The starting design is a 116-residue nanobody that sits against a bacterial abasic site processing protein, using all three CDRs and part of its framework.

Target sequence: MCGRFTRSTSAETIASVFGVATSQLTPRFNIAPTQTVATILQSPSAPPQLQSLQWGLIPSWAKDPAIGSKLINARAETVNEKPSFRSPFRHRRCLILADGFYEWQQIEGSRKKQPYFMSLQDDRPFAFAGLYDRWQSPEGETLETCTIITTTANELLDPIHERMPVILAPEDYALWLDPDFGNTKDPAAWSKLQSLLDPYPAAQMKAYPVSTTVNSPKNDTPECKQPIGVRDSE

Starting sequence: EVKLVESGGGLVQPGGSLRLSCAASGSLSRFLDVGWYRQTPGKQRDLVADIVGPDYLYYGDSVKGRFTISRDNTKNTVYLQMNSLKPEDTAVYYCYGDEGNEREYWGQGTQVTVSS

Predicted starting complex, target first:
């Protein structure tokens, strides 16, 4: 599963890269499930906007919001079919803003895992393909929640973990955000959205090992993504 | 680790009925989802029916009103009652369980053939 990521890039840079008005975003180095995350989503007849959503999707039909802790990821292979994700996939897509993520490599013959940090080669911010939903409590309170779509690991990630988050190419942001695209019962529209969910090219990414400081989600510091050893290798 | 084992498939005439069973080697309560997919040769798997959480039931449009999913937590078994079967229902039926976030479990499949 994709369970930890960073958004440590300045609010100014995020505003420039994504073309949205930003307010005070603080750098984050160890974003964990159930926490609020920065997203971009688009309502009908409105431009895309930055919005904070809780990570862990609570389906609108759920009776118990605790289900959200089991819905932090949606597998691209079944996202248009699973009851928790099919309606969000067709109608409520978002960008989840990040600049890197962590995965834990299982060490053969050990119970210990080695955390790795992954980012783009130039460390620029990017977006995960996300889905969101709105859940209303019996008392009338609305929770807006999201999930990260995952896919098969690329060649860089495969030695580390079998799954990776879907990273969207910038040219695909507008189609992914369009609230009206996929709103029909046309399978061609859903196939087009599905085609955006392939693994990001390994050649455009890098990975390096980090210390176990990141293991505790309470450690939200630059140390979490500090490389261990002499240099990053590609 | 949980194993899922399907049974109850076979050959049936159009308009007939079959009941599929899926026995889990562990507690069904560990799953967020339990349900059934089907696959015809050369096509992607289709979700047939799903139980999400304690009591949310989902059915695919082509089977709604004809199929009924249920489970027995004391026997750790999921059932699919298939009525009014059509030739289009011919497929391999897979039981699955999903713990959310991390693990999916799949059975080996059971063949259902609807033919005169």
């Amino acid at each position: 599963m994709c369970g930890r990521f960073t958004r440590s890039t300045s609010a100014e840079t995020i505003a420039s890269v994504f073309g949205v008005a930003t307010s005070q975003l603080t750098p984050r180095f160890n974003i964990a499930p159930t926490q609020t995350v920065a997203t971009i989503l688009q309502s009908p007849s409105a431009p895309p906007q930055l919005q904070s959503l809780q990570w862990g999707l609570i389906p609108s039909w759920a009776k118990d919001p605790a289900i959200g802790s089991k819905l932090i990821n949606a597998r691209a292979e079944t996202v248009n079919e699973k009851p928790s994700f099919r309606s969000p996939f067709r109608h409520r897509r978002c960008l989840i803003l990040a600049d890197g993520f962590y995965e834990w490599q299982q060490i053969e013959g050990s119970r210990k895992k080695q955390p790795y940090f992954m980012s783009l080669q130039d460390d620029r911010p990017f977006a995960f393909a996300g889905l969101y939903d709105r859940w209303q409590s019996p008392e009338g309170e609305t929770l807006e929640t999201c999930t990260i779509i995952t896919t098969t690991a690329n060649e860089l990630l495969d030695p580390i973990h079998e799954r990776m988050p879907v990273i969207l190419a910038p040219e695909d942001y507008a189609l992914w955000l369009d609230p009206d695209f996929g709103n029909t019962k046309d399978p061609a529209a859903w196939s087009k959205l599905q085609s955006l969910l392939d693994p990001y090219p390994a050649a455009q990414m890098k990975a390096y090992p980090v210390s176990t400081t990141v293991n505790s989600p309470k450690n939200d510091t630059p140390e979490c993504k500090q490389p261990i050893g002499v240099r990053d290798s590609e | 680790e949980v194993k899922l084992v399907e049974s109850g498939g076979g050959l049936v005439q159009p308009g007939g009925s079959l009941r599929l069973s899926c026995a889990a080697s562990g507690s069904l309560s560990r799953f967020l989802d339990v349900g059934w997919y089907r696959q015809t040769p050369g096509k992607q798997r289709d979700l047939v029916a799903d139980i999400v959480g304690p009591d949310y039931l989902y059915y695919g449009d082509s089977v709604k009103g004809r199929f009924t999913i249920s489970r027995d937590n004391t026997k750790n078994t999921v059932y699919l009652q298939m009525n009014s079967l059509k030739p289009e229902d011919t497929a391999v039926y897979y039981c699955y369980g999903d713990e959310g976030n991390e693990r999916e479990y799949w059975g080996q499949g059971t063949q259902v053939t609807v033919s005169s």

Numbering is sequential along each chain and follows no antibody scheme. All structures and binding outcomes here are computed, and none has been measured.

In CDR1, L32 packs on the target's I67, K70 and L71. CDR2 covers the target's W61 and P83 and reaches R86. CDR3 runs along the target backbone from S69 to I72, while the binder's D33, D98 and E104 form salt bridges with the target's K82. Each design mutates the best binder so far, called the reference, and is compared with it.

The first design is D50A+Y58R+G100P+R103K. D50 and Y58 rest on the target's P83, Y58 also hydrogen bonds to R86, and G100 and R103 graze K70 and R75, respectively. With these mutations, the binder likely ranks far below the reference. No reliable pose emerges. Placing arginine near the target's R86 or stiffening CDR3 with proline could each contribute.

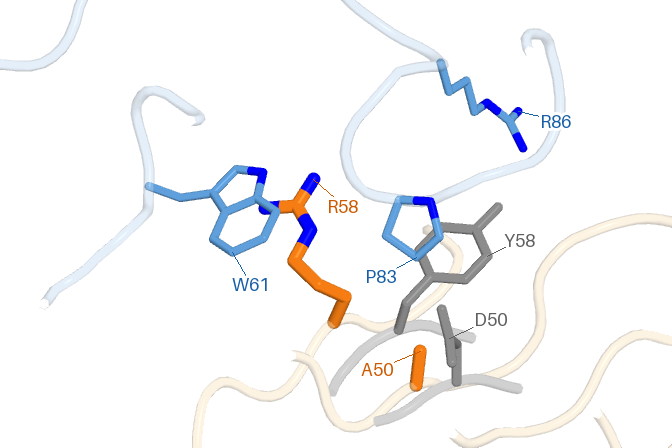
Y58R and D50A beside target W61, P83 and R86, with old side chains in gray, new ones in orange and target residues in blue. Here and below, any dashes link polar atoms that lie close in one sampled model; some don't hold up in repeat predictions, and the text doesn't count them.

The next design is V52L+Y56L+Y58D+R103Q. V52 and Y56 pack on the target's W61, V52 and Y58 on P83, and R103 lies at the edge of R75. The predicted verdict is strongly destabilizing for binding. Both leucines still touch W61, but L52 loses P83 and Q103 has no steady contact. D58 forms a salt bridge with R86, which may not make up for removing two aromatic rings from this patch.

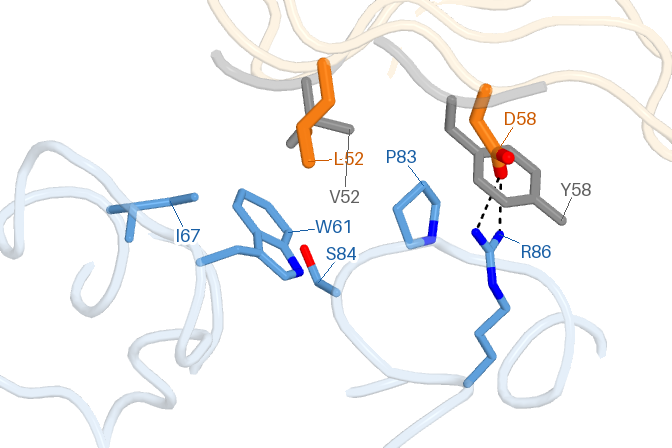
V52L and Y58D near target W61, P83 and R86.

Y56L+G100Y+N101Q+E102L replaces a contact with the target's W61 and three consecutive CDR3 residues. G100 grazes the target's K70, N101 hydrogen bonds to the backbone from S69 to I72, and the E102 backbone bonds to R75. The computed call is strongly unfavorable. The model finds no dependable pose, and the mutations' separate effects cannot be resolved.

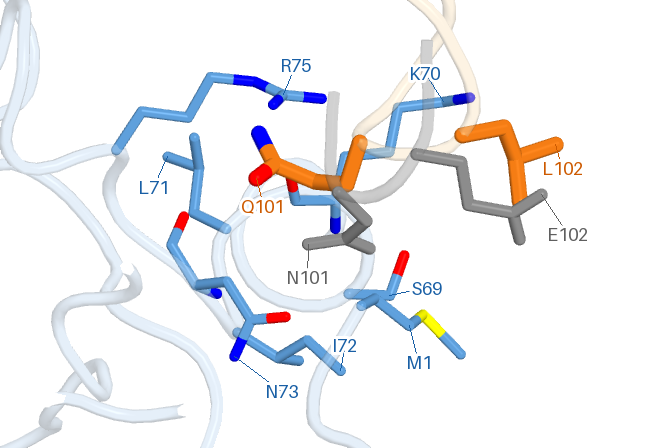
N101Q and E102L overlaid on the reference pose, with target M1, S69 to N73 and R75.

N101Q alone lengthens the amide side chain that holds the target's S69 to I72 backbone. Its predicted effect on binding is favorable, and this design becomes the reference. Q101 packs on the target's N73, A74, R75 and F85 and makes hydrogen bonds with R75 involving both backbones. The binder's Y37 gains contact with the target's E81, while E102 loses its bond to R75. The extra methylene apparently lets the amide reach a neighboring site.

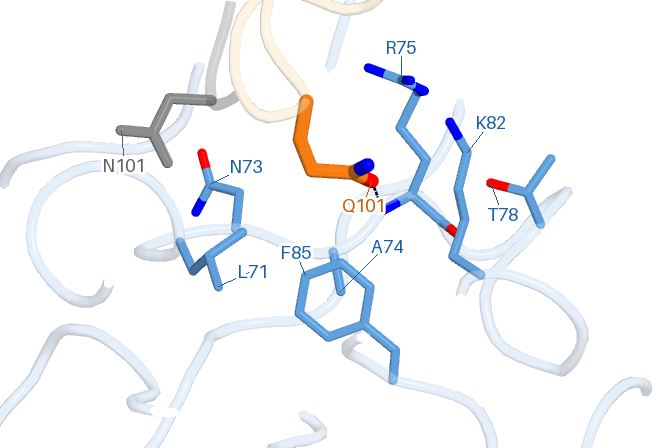
N101Q near target N73, A74, R75 and F85.

E102W replaces a glutamate that now packs on the target's M1. With this mutation, the binder likely ranks far below the reference. W102 only brushes the target's M1, R75 and E162, suggesting that the large ring finds no seat in this arrangement of the loop.

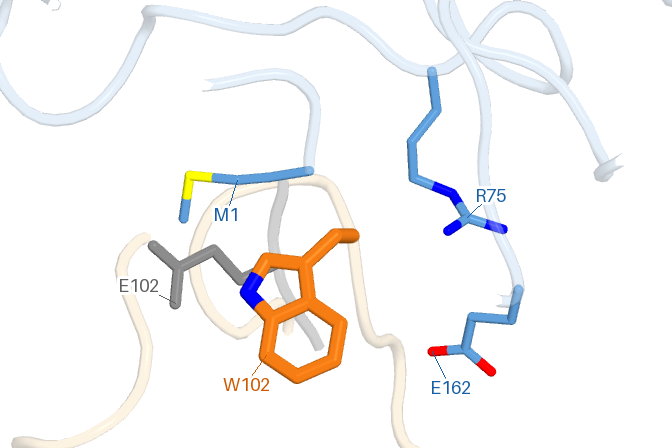
E102W with target M1, R75 and E162.

In D33T+D55T+G100Y+Q101T, the aspartates being replaced form salt bridges with the target's K82 and K63, respectively. G100 lies near K70, and Q101 holds R75. The combination is predicted to be strongly destabilizing. It yields no reliable pose, plausibly because charge pairs and the amide anchor are removed together.

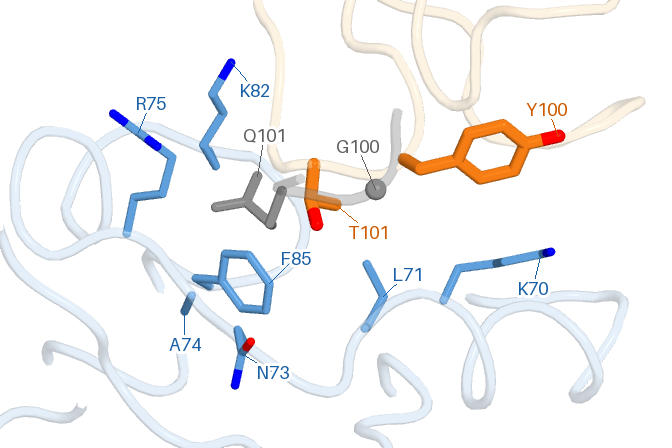
Q101T and G100Y near target K70, N73, R75 and F85.

D50S+Y58H+D98E+R103G alters both residues lying over the target's P83, along with D98, which bridges R75 and K82, and R103, which grazes R75. The computed assessment is strongly unfavorable. S50 makes only slight contact with P83, H58 loses the bond to R86, and E98 pairs only with K82. Q101 also loses its bonds to R75. Retaining the charge at position 98 is not enough here, perhaps because the polar contacts depend on exact geometry.

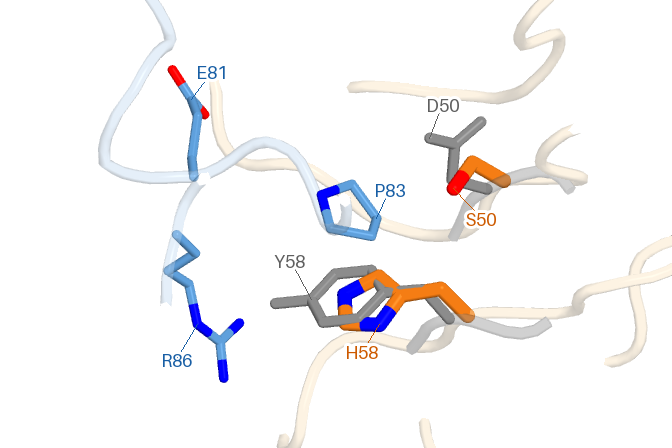
Y58H and D50S with target E81, P83 and R86.

Y58W+D98Y+R103W+E104Y introduces aromatic rings where Y58 bonds to the target's R86, D98 pairs with R75 and K82, R103 skims R75, and E104 pairs with R75. The predicted effect is severely detrimental. W58 packs on P83 and R86 without the hydrogen bond, Y98 packs on K82, and W103 scarcely reaches E162. Y104 packs on R75 and K82 and bonds to T78, while Q101 loses part of its hold. The added packing seems a poor trade for acidic partners on this basic surface.

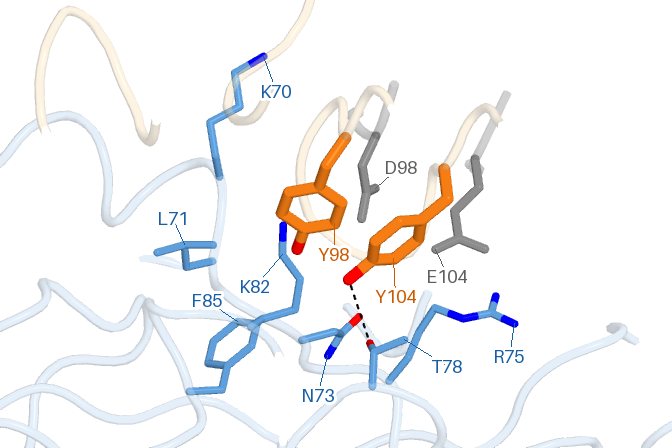
E104Y and D98Y near target R75, T78 and K82.

Y96F removes the hydroxyl from a CDR3 ring that lightly touches the target's K82. With Y96F, the binder likely ranks above the reference, and the mutation is carried forward with N101Q. F96 remains marginal to K82, and the binder's Y37 loses its packing on the target's E81. These contacts do not explain the gain.

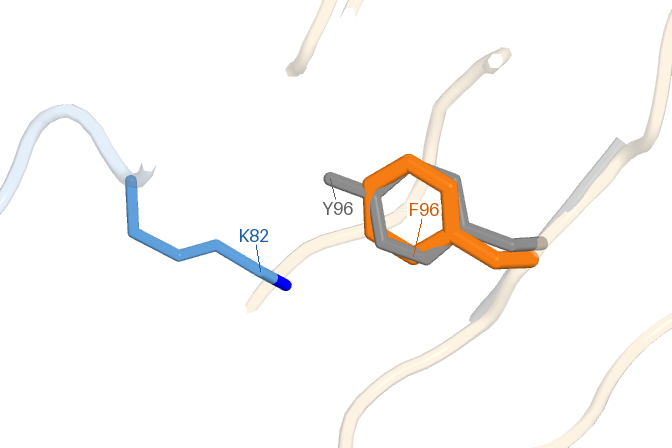
Y96F beside target K82.

V52W enlarges a valine that sits against the target's W61 and P83. The modelled verdict is strongly destabilizing for binding. W52 keeps both contacts and adds I67, L71 and S84, but D98 loses its salt bridge with the target's R75, and Q101 leaves N73 and A74. Extra bulk in CDR2 may shift the binder enough to disturb CDR3.

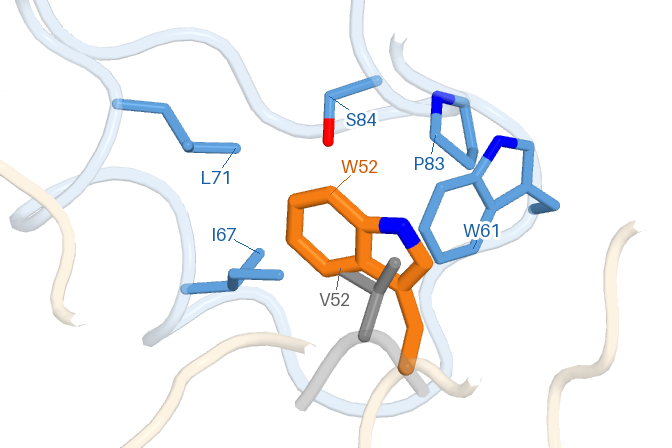
V52W among target W61, I67, L71, P83 and S84.

Y56W changes the ring that packs on the target's W61. The computed call is strongly unfavorable. W56 also reaches P83, but the salt bridges from D55 to the target's K63 and from E104 to R75 disappear. Here too, a larger ring may gain local packing at the expense of the fit elsewhere.

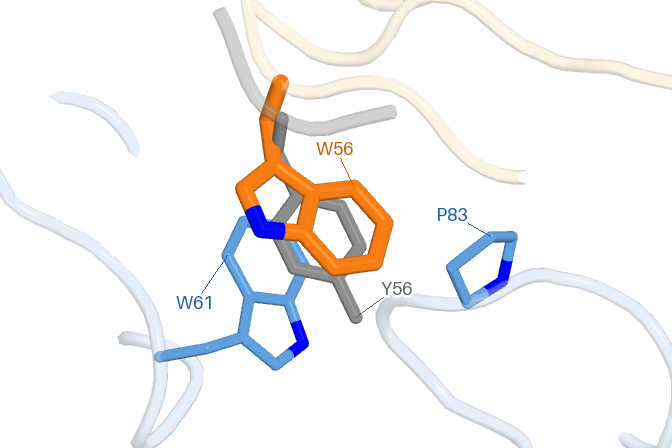
Y56W with target W61 and P83.

G100N adds a side chain where glycine barely meets the target's K70. The predicted effect is neutral, and the reference keeps its glycine. N100 packs on K70, so there appears to be room for a small polar residue but little to gain from it.

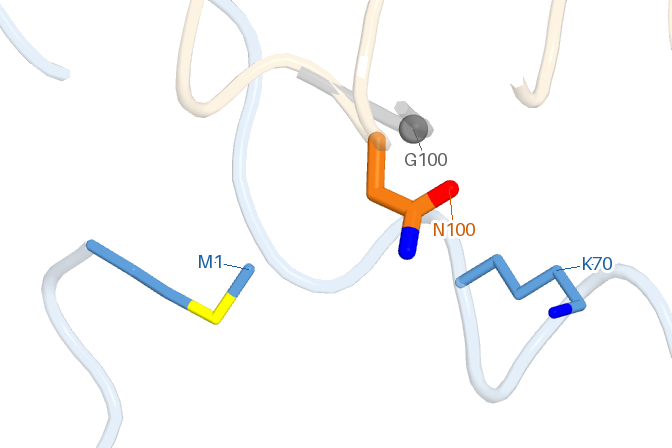
G100N with target M1 and K70.

R103G removes a side chain that only grazes the target's R75. With this mutation, the binder likely ranks below the reference. G103 is equally peripheral, but Q101 loses its bonds to the target's R75 and its packing on F85, and now touches M1. R103 may help hold the shape of CDR3, which glycine would loosen.

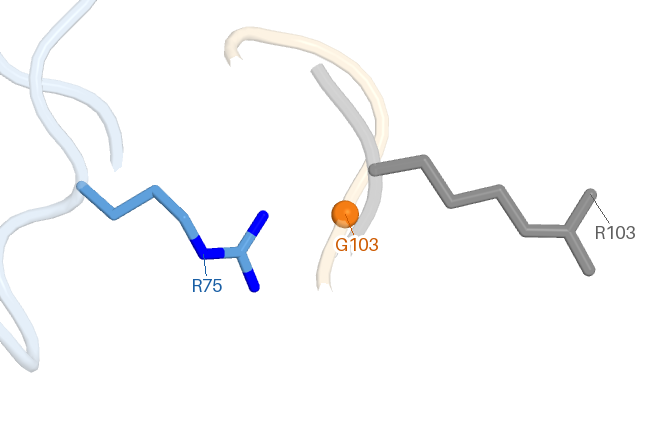
R103G beside target R75.

D55E+Q101N+E102W+E104L combines a CDR2 mutation with three in CDR3. D55 pairs with the target's K63, Q101 holds N73 to R75 and F85, E102 packs on M1, and E104 bridges R75 and K82. The predicted verdict is stabilizing, and this design becomes the reference.

N101 recovers its hydrogen bonds to the target backbone from S69 to I72. W102 packs on the target's M1 and bonds to R75 through its backbone, L104 packs on R75, and E55 has no steady partner. In the framework, Y37 regains the target's E81, and R45 forms a salt bridge with E81 and bonds to the E77 backbone. V52 loses P83. No single mutation can be credited, but the contrast with E102W alone suggests that tryptophan's fit depends on its neighbors.

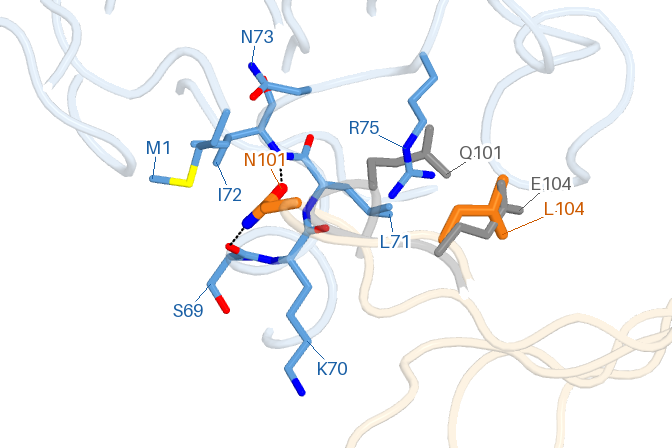
Q101N and E104L with target M1, S69 to N73 and R75.

In Y56R+Y58F+D98L+L104I, the original residues pack on the target's W61, bond to R86, bridge R75 and K82, and pack on R75, respectively. The computed call is strongly unfavorable. No credible pose is obtained. Losing the Y58 hydroxyl and the D98 charge, while adding arginine against a basic surface, is a possible cause.

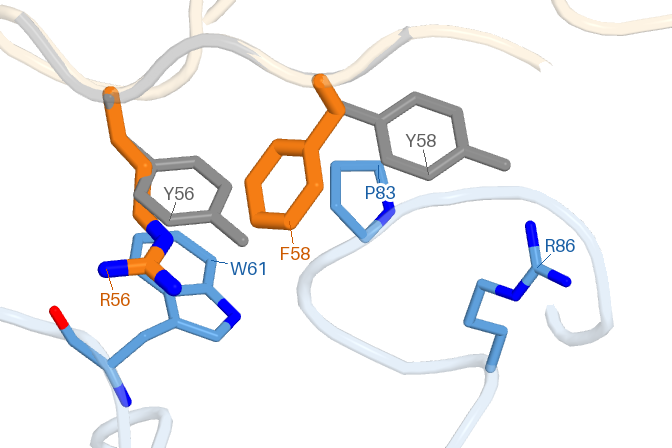
Y56R and Y58F overlaid on the reference pose, with target W61, P83 and R86.

The best design overall carries D55E+Y96F+E102W+E104L relative to the start, with position 101 back at asparagine. It is predicted to bind far better than the starting design, and its interface is modelled with confidence.

Final sequence: EVKLVESGGGLVQPGGSLRLSCAASGSLSRFLDVGWYRQTPGKQRDLVADIVGPEYLYYGDSVKGRFTISRDNTKNTVYLQMNSLKPEDTAVYYCFGDEGNWRLYWGQGTQVTVSS

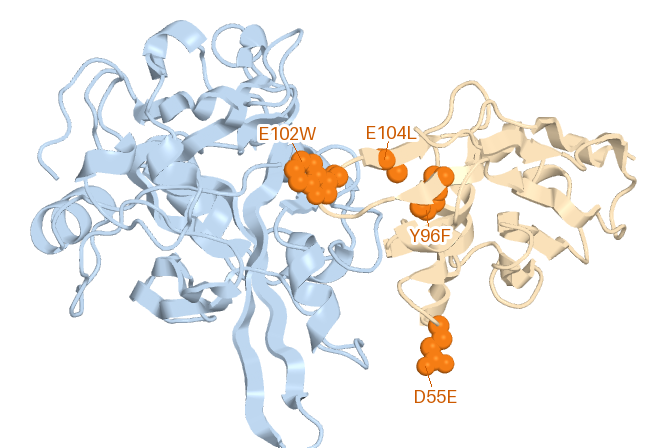
The final complex, with the target in pale blue, the binder in pale orange and side chains that differ from the start as orange spheres.

For this target, the predictions favor an amide at binder position 101: asparagine along the target's S69 to I72 backbone or, in the earlier loop context, glutamine reaching R75. They favor keeping D33 and D98 opposite the target's K82, with D98 also serving R75, although neither was mutated alone. L32 supplies hydrophobic packing on the target's I67, K70 and L71, and Y37 and R45 offer polar partners to E81.

Over the target's W61, P83 and R86, the preferred set is D50, a compact V52 and tyrosines at 56 and 58. Every design that replaces the hydrogen-bonding Y58 ranks far lower, though always with other mutations. Phenylalanine is favored at 96, and W102 and L104 are supported only together with N101 and E55. The predictions argue against tryptophan at 52 or 56, tryptophan at 102 as a lone change beside Q101, and glycine at 103. Extra packing tends not to pay when it disturbs the hold of CDR3 on the target's R75.